# Designing a minibinder for a Pedobacter DUF1573 protein

The target is a DUF1573 domain-containing protein from Pedobacter.

Target sequence: MKNKFIYFALLSLIYYSCKPIRKPILNVNHLVYDFKSIGKQDSVAGEFLIRNSGNDDLIIENIAPSCSCTIIGFEKKAIPPGKSALVKFVYKPVPAYDTGKVLKEIVLQANTEERLYVLKIIGSVY

Starting binder: GREEEAREVFKEIVRKAKEIDPEIAEFIERFAEEGNDLERFSDLYIALLKMGKVSPEEEVKFIYRRAKELLQ

Structure prediction before any mutation:
Amino acid sequence: MKNKFIYFALLSLIYYSCKPIRKPILNVNHLVYDFKSIGKQDSVAGEFLIRNSGNDDLIIENIAPSCSCTIIGFEKKAIPPGKSALVKFVYKPVPAYDTGKVLKEIVLQANTEERLYVLKIIGSVY
Amino acid sequence: GREEEAREVFKEIVRKAKEIDPEIAEFIERFAEEGNDLERFSDLYIALLKMGKVSPEEEVKFIYRRAKELLQ
């Protein structure tokens, strides 16, 4: 009886010390930024809000735009669980190519199970 | 111009894909032959190359997933 109680108490301690798998989870408030409409000589400044909905630090390891027409700004530091960070951008149309409806993309690389993500910038250039 | 450059990029993507998964390679080859946003996808692939530390398998699978999303 006393020995079985000790085993039961030890099993309870092991059970309660079992932790969930620790992983970051990347969430974006909106995957698409719609600037609506701008002229060929204009530029657009915008941002994406990246939230860590996981239980471990989220690290954005790298960011690359699909076009040199888009400049990216972000702070390369860990995003703790439940916290957010901004990926800022400035897009300036390339007159030779950007007329009418446009779609520009930003690729994110993170320390998540799904390592690569895409953010989209859309709108019309007149 | 840009379309011709994009088609050359897609030949490289297909070459990599053949060494990873023949079904993916066939899909990407057909996707390129049909002229589906080739300049956009070429730019995406080049962005992956510029990032560094993205394996050929990740590159190919990323392009494949984005192409499938376009056709849905």

Every structure and binding outcome here comes from computer prediction, and none has been measured.

1. What do two hydrophobic mutations do to the binder's third helix? This round pairs p.Asp43Ile with p.Leu44Phe, where Asp43 rests against the target's Ser66 and Leu44 against its Glu105. The pair is predicted to destabilize the complex severely and is dropped. The variant cannot be placed reliably on the target, so no new contacts are available to explain the loss.

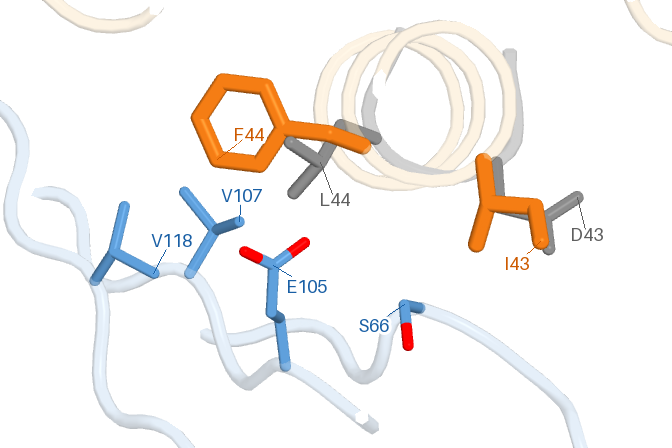
Binder mutations p.Leu44Phe and p.Asp43Ile near target Ser66, Glu105, Val107 and Val118, with old side chains gray, new ones orange and target residues blue. Dashes in these pictures mark polar contacts in a single prediction; only those that persist from model to model count as bonds in the text.

2. How do a proline and a larger aromatic fare? p.Asp43Pro replaces the contact with target Ser66, while p.Phe62Trp enlarges a fourth-helix ring lying on target Leu116 and Val118. Predicted affinity decreases sharply, and the starting design stays. No dependable binding arrangement emerges. Proline may disrupt the helix, or tryptophan may be too bulky.

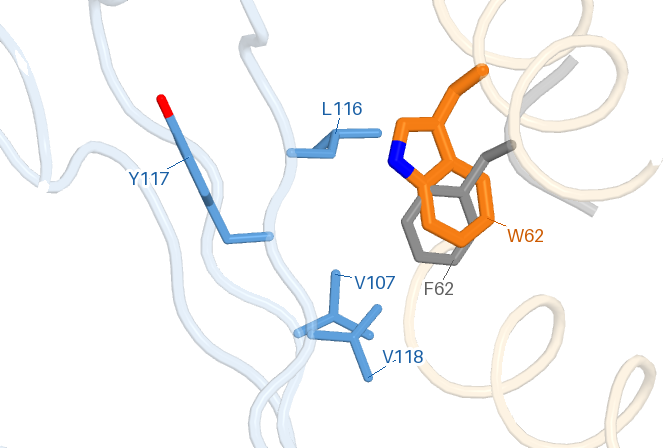
Binder p.Phe62Trp with target Val107, Leu116, Tyr117 and Val118.

3. What happens with aromatics on the first and third helices? The mutations are p.Arg2Phe, at a residue touching target Tyr97, and p.Leu44Tyr, beside target Glu105. This variant underperforms badly in silico and is set aside. Its position on the target is too uncertain to show which ring is responsible.

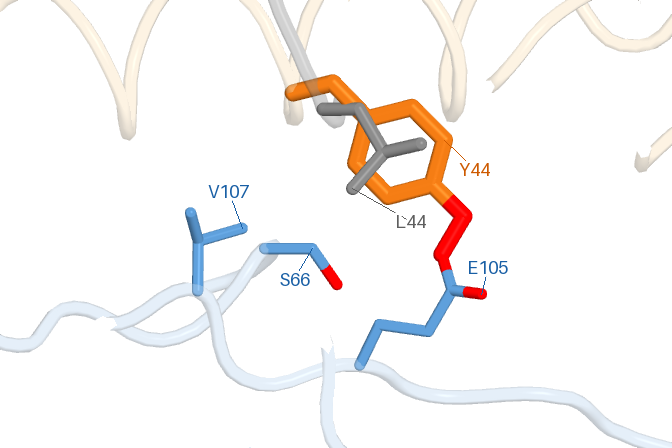
Binder p.Leu44Tyr with target Ser66, Glu105 and Val107.

4. What if two binder charges are reversed? p.Lys53Glu alters a loop residue hydrogen-bonded to target Gln109 through a backbone atom, and p.Glu58Arg alters the fourth-helix salt-bridge partner of target Arg115. The result is a predicted loss, so neither is kept. Glu53 only grazes the target's Gln109 and Arg115, while Arg58 lies against its Arg115 and Leu116. Losing the hydrogen bond and turning a salt bridge into a meeting of positive charges could both contribute.

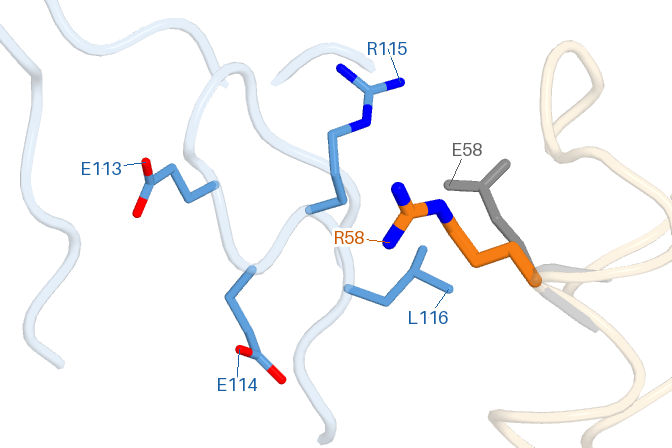
Binder p.Glu58Arg with target Glu113, Glu114, Arg115 and Leu116.

5. How does the third helix respond to p.Arg40Lys and p.Met51Arg? Arg40 touches target Leu103 and forms a salt bridge with target Glu105, despite the like charge of target Lys120 nearby. Met51 contacts the target's Asn62, Ala64, Val107, Leu108 and Gln109, and hydrogen-bonds to the Asn62 backbone. A large predicted loss rules the pair out, and no trustworthy pose results. Putting a charge into methionine's partly hydrophobic site may be costly, though the lysine could matter too.

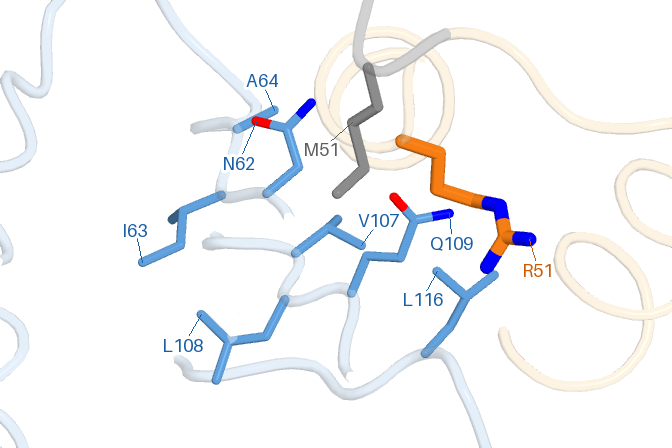
Binder p.Met51Arg, with the variant laid onto the earlier design's pose, beside target Asn62, Ile63, Ala64, Val107, Leu108, Gln109 and Leu116.

6. What comes of exchanging two arginines for hydrophobic residues? p.Arg40Leu replaces the partner of target Glu105, and p.Arg66Phe replaces a fourth-helix residue that just brushes target Val118. Together they are predicted to destabilize the complex greatly, leaving the starting design in place. Leu40 still touches the target's Leu103 and Glu105 but cannot form a salt bridge. Phe66 meets its Glu105 and Lys120, while binder Leu44 loses contact with that glutamate. Surrounding an acid with nonpolar groups while removing its partner is a plausible cause.

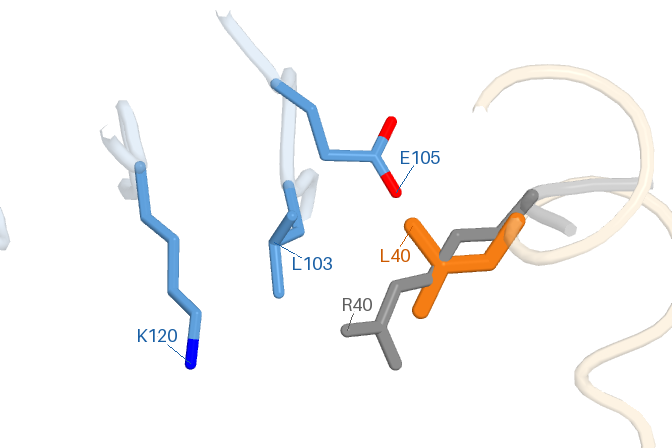
Binder p.Arg40Leu with target Leu103, Glu105 and Lys120.

7. How do two asparagines compare with an acid and a base? This round combines p.Asp43Asn, next to target Ser66, with p.Lys53Asn, at the backbone hydrogen bond to target Gln109. Predicted affinity increases, and the variant becomes the best design so far. Asn43 keeps the serine contact, and Asn53 makes a side-chain hydrogen bond to the glutamine. A neutral amide may suit a loop flanked by the target's acidic Glu61 and basic Arg115, although the gain belongs to the pair.

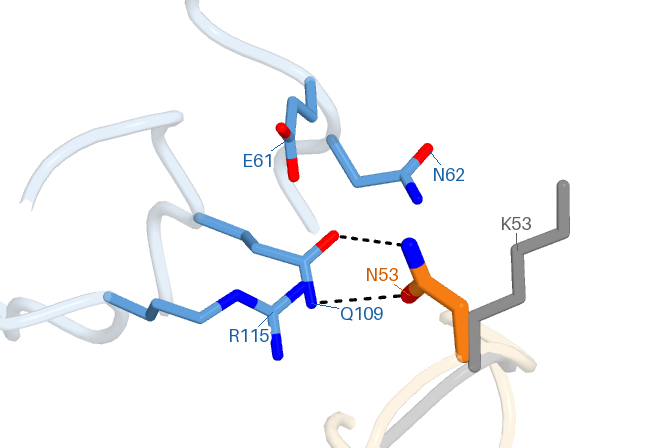
Binder p.Lys53Asn with target Glu61, Asn62, Gln109 and Arg115.

8. What follows from p.Leu44Arg and p.Glu58Val in the asparagine design? Leu44 sits against target Glu105, and Glu58 both touches and forms a salt bridge with target Arg115. The variant falls far short in silico and is discarded, with no convincing pose. Arg44 might in principle pair with the target's glutamate, but it would also bring charge near its Val107 and Val118. Val58 cannot supply a salt bridge at all.

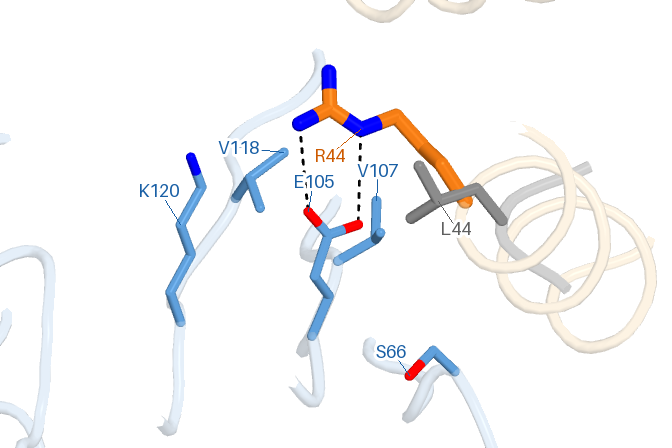
Binder p.Leu44Arg with target Ser66, Glu105, Val107, Val118 and Lys120.

9. Does side-chain length matter opposite target Arg115? p.Glu58Asp shortens the acid that pairs with it, alongside p.Asn43Leu at the contact with target Ser66. Predicted affinity decreases, so the best design so far is unchanged. Leu43 still touches the serine, but Asp58 loses the salt bridge and only skims target Leu116. Binder Met51 also loses its backbone hydrogen bond to target Asn62. Aspartate seems too short to reach the arginine.

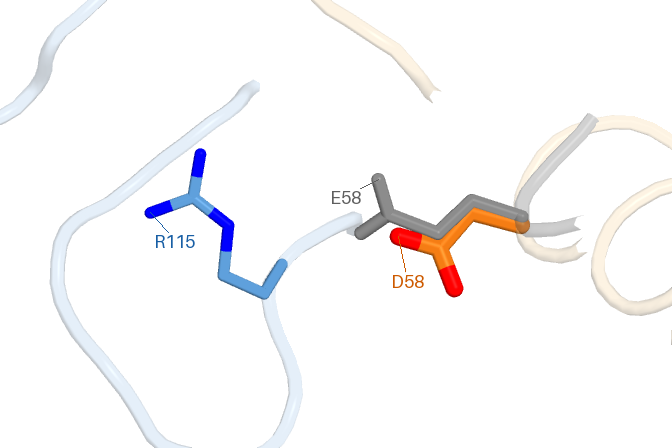
Binder p.Glu58Asp with target Arg115.

10. What does p.Asn43Leu do when paired with p.Arg66Lys instead? Asn43 touches target Ser66, and Arg66 has only a faint contact with target Val118. Predicted affinity is essentially unchanged, and neither mutation is adopted. Leu43 retains the serine contact and Lys66 settles against the valine, while binder Glu58 gains target Leu116 and binder Phe62 loses target Val107. Leucine appears tolerable at 43, pointing toward Asp58 as the problem in round 9, unless Lys66 is compensating here.

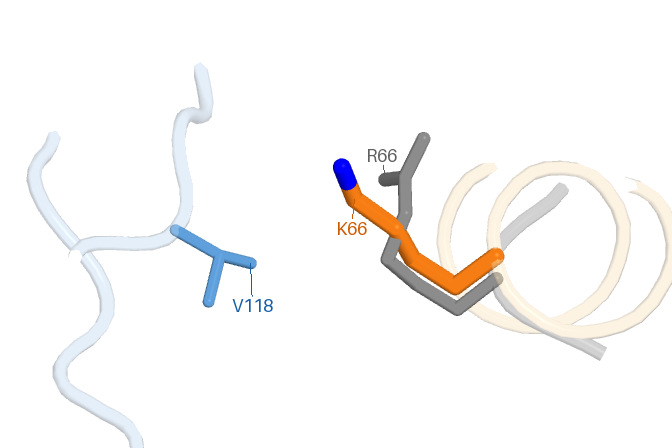
Binder p.Arg66Lys with target Val118.

11. How do two phenylalanines sit against the target's strands? p.Leu44Phe changes the neighbor of target Glu105, and p.Met51Phe changes a residue spread across target Asn62, Ile63, Ala64, Val107, Leu108 and Gln109. They underperform in silico and are not retained. Phe44 reaches the target's Val107 and Val118 as well, while Phe51 adds its Leu116 but gives up Leu108 and the Asn62 hydrogen bond. Binder Val54 and Phe62 lose their respective contacts with target Leu116 and Val107, suggesting that the rings displace existing packing.

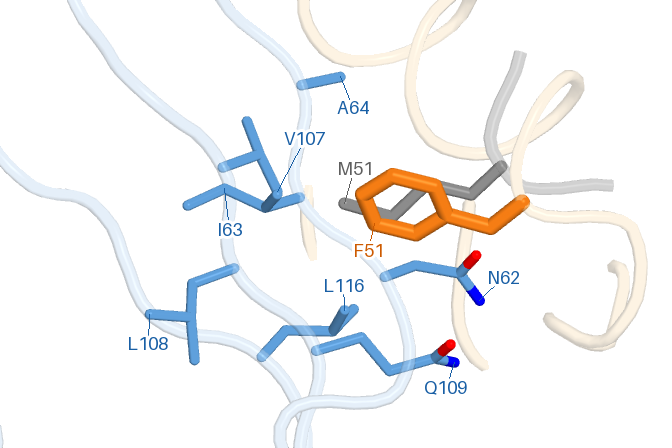
Binder p.Met51Phe with target Asn62, Ile63, Ala64, Val107, Leu108, Gln109 and Leu116.

12. What about smaller side chains on the fourth helix? p.Phe62Met replaces the ring covering target Val107, Leu116 and Val118, and p.Arg66Asn shortens the residue at the edge of that Val118. The pair is predicted to destabilize the complex and goes no further. Met62 no longer reaches target Val107, and Asn66 makes only glancing contacts. Binder Leu48 loses target Leu116, and binder Met51 loses target Ile63 and Ala64. A new salt bridge from binder Glu69 to target Lys120 apparently cannot offset the thinner hydrophobic packing.

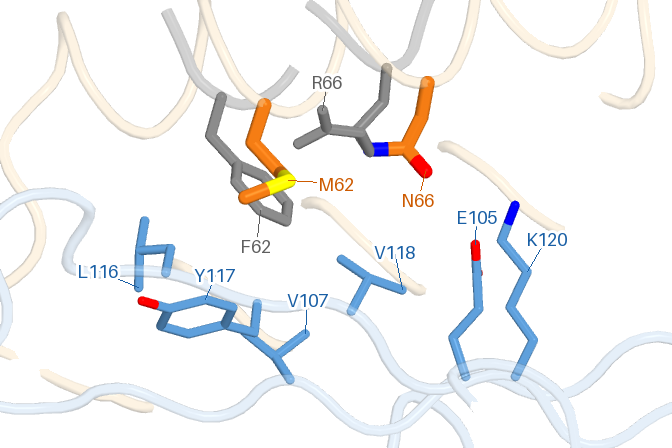
Binder p.Phe62Met and p.Arg66Asn with target Glu105, Val107, Leu116, Tyr117, Val118 and Lys120.

13. What happens when two polar contacts turn nonpolar? p.Asn53Leu replaces the hydrogen-bond partner of target Gln109, and p.Arg65Phe replaces the fourth-helix salt-bridge partner of target Glu114. Predicted affinity decreases steeply, and both are rejected. The prediction settles on no reliable arrangement, but neither new side chain can make its predecessor's polar interaction, which may explain the loss.

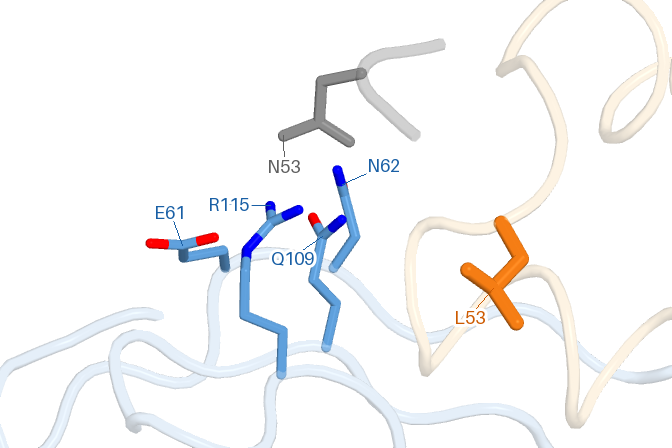
Binder p.Asn53Leu, with the variant laid onto the earlier design's pose, beside target Glu61, Asn62, Gln109 and Arg115.

14. How does an acid compare with an amide in the loop? p.Asn53Asp changes the partner of target Gln109, together with p.Arg66Val on the fringe of target Val118. This brings a predicted loss, and the best design so far stands. Asp53 gains a salt bridge with target Arg115 and backbone hydrogen bonds to that arginine and Gln109, but sits near the target's Glu61. Val66 remains marginal. Repulsion between the acids may outweigh the new bridge, though the valine's effect is not separated.

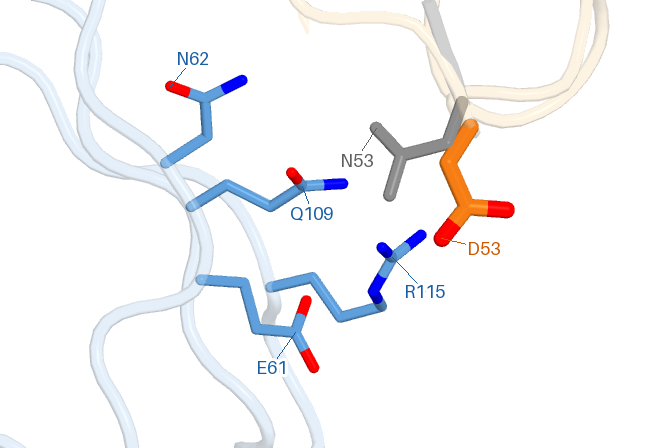
Binder p.Asn53Asp with target Glu61, Asn62, Gln109 and Arg115.

15. And if p.Asn53Asp is combined with p.Leu48Phe? Asn53 hydrogen-bonds to target Gln109, and Leu48, on the third helix, leans on target Leu116. The predicted loss is large, and the variant is dropped. Phe48 keeps the leucine contact, while Asp53 holds only a backbone hydrogen bond to target Arg115. Binder Ala47 and Lys50 move against target Ala64, but binder Arg40, Met51 and Val54 lose packing with target Glu105, Leu108 and Leu116, respectively. The steeper fall than in round 14 suggests that the ring shifts the helix.

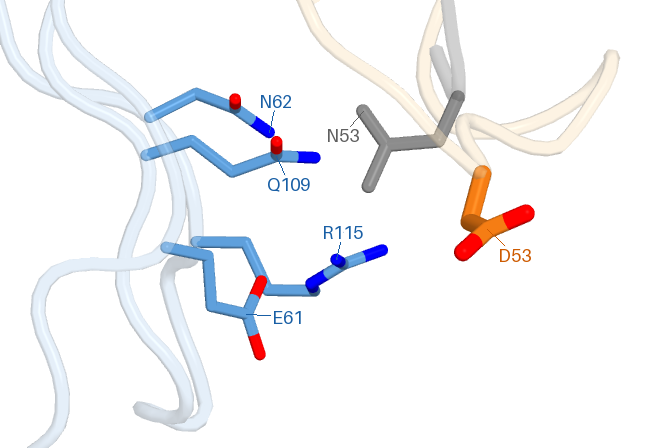
Binder p.Asn53Asp with target Glu61, Asn62, Gln109 and Arg115.

16. How do p.Arg40Ile and p.Ala47Asp affect the third helix? Arg40 bridges to target Glu105 and touches target Leu103, while Ala47 lies lightly against the target's Ala64, Pro65, Ser66 and Val107. The variant underperforms by a wide margin in silico and is abandoned. Ile40 keeps only the leucine contact, Asp47 presses against target Ala64, and binder Phe62 loses target Val107. The missing salt bridge and a charge on a mostly nonpolar surface are both likely liabilities.

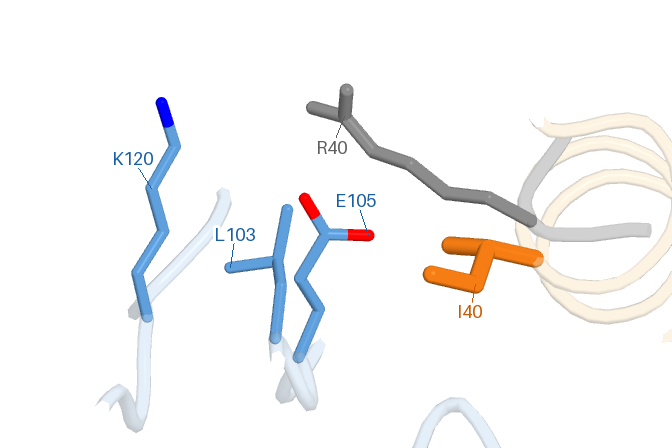
Binder p.Arg40Ile with target Leu103, Glu105 and Lys120.

17. What does an acid do between target Glu105 and Lys120? p.Arg40Glu replaces the residue attracted to the first and repelled by the second, while p.Glu58Asp shortens the partner of target Arg115. The combination is predicted to destabilize the complex strongly and is not kept. Glu40 pairs with the target's lysine but now faces its glutamate, and Asp58 again misses the arginine. The new salt bridge seems a poor exchange for the original ones.

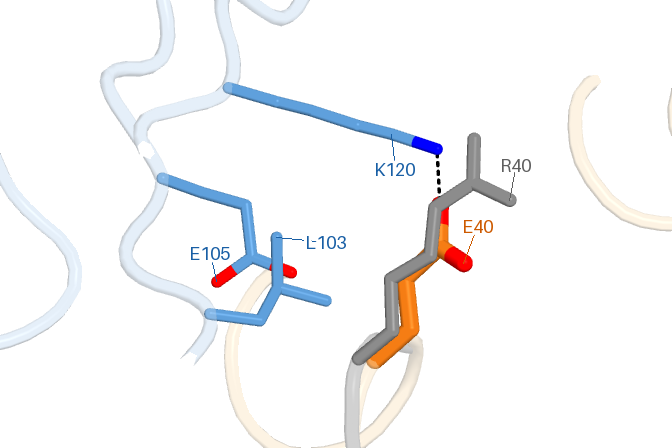
Binder p.Arg40Glu, with the old binder laid onto the new pose, beside target Leu103, Glu105 and Lys120.

18. What is the effect of trimming two leucines? p.Leu48Ala shrinks a contact with target Leu116, and p.Leu70Ala changes a fourth-helix residue with no lasting target contact. The variant outperforms the asparagine design in silico and becomes the best design so far. Ala48 only brushes the target's leucine, and Ala70 remains unengaged. Binder Leu44 now reaches target Val118, Ala47 meets target Val107, and Asn53 adds a backbone hydrogen bond to target Arg115. Binder Met51 gives up target Leu108 and its hydrogen bond to target Asn62. Less bulk at 48 may let the helix seat better, consistent with round 15, but Ala70 could also contribute.

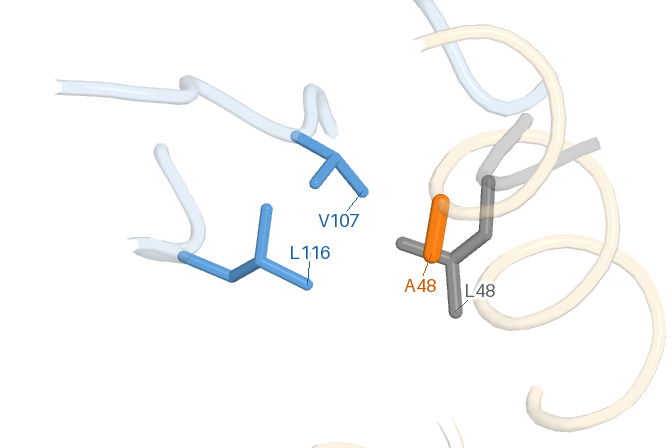
Binder p.Leu48Ala with target Val107 and Leu116.

19. Do two peripheral lysines matter? p.Lys18Arg changes a first-helix residue without a stable target contact, and p.Lys50Ala shortens a third-helix residue that grazes target Asn62 and Ala64. Predicted affinity holds about level, so neither is carried forward. Arg18 stays unengaged, Ala50 just skims target Ala64, and binder Ala47 picks up target Ser66. Both lysines probably contribute little to the interface.

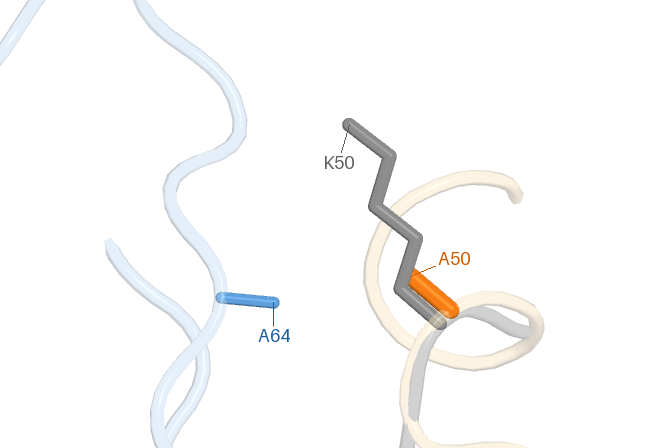
Binder p.Lys50Ala with target Ala64.

The best design overall comes from round 18 and carries p.Asp43Asn, p.Leu48Ala, p.Lys53Asn and p.Leu70Ala. Its interface is confidently modelled, and its predicted affinity is far higher than that of the starting design.

Final binder: GREEEAREVFKEIVRKAKEIDPEIAEFIERFAEEGNDLERFSNLYIAALKMGNVSPEEEVKFIYRRAKEALQ

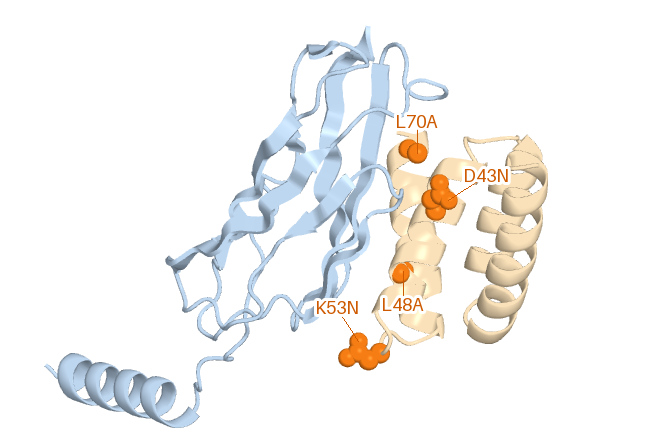
The whole final complex, with the target pale blue, the binder pale orange and side chains that differ from the start shown as orange spheres.

What does this target want from a binder? The predictions favor a closely fitted hydrophobic center on the target's Val107, Leu116 and Val118. Binder Phe62 covers this patch, supported by Leu44, Ala47, Val54 and Arg66, while flexible Met51 extends across to the target's Asn62, Ile63, Ala64 and Gln109. A small residue at binder position 48 appears to leave room for this packing.

Around that center, the predictions favor matching charges with enough reach: binder Arg40 for target Glu105, Glu58 for target Arg115, and Arg65 for target Glu114. Neutral asparagine suits binder position 53, bonding to the target's Gln109 and Arg115. Binder position 43, beside target Ser66, takes asparagine and seems to tolerate leucine, while binder Arg2 maintains a contact with target Tyr97.

The predictions argue against aromatics at binder positions 44, 48 and 51, charges at 44, 47 and 51, and acids at 53. They also disfavor replacing Phe62 or Arg40, or shortening or reversing the acid at 58. Because every mutation was tried in a pair, these preferences for single positions remain inferences.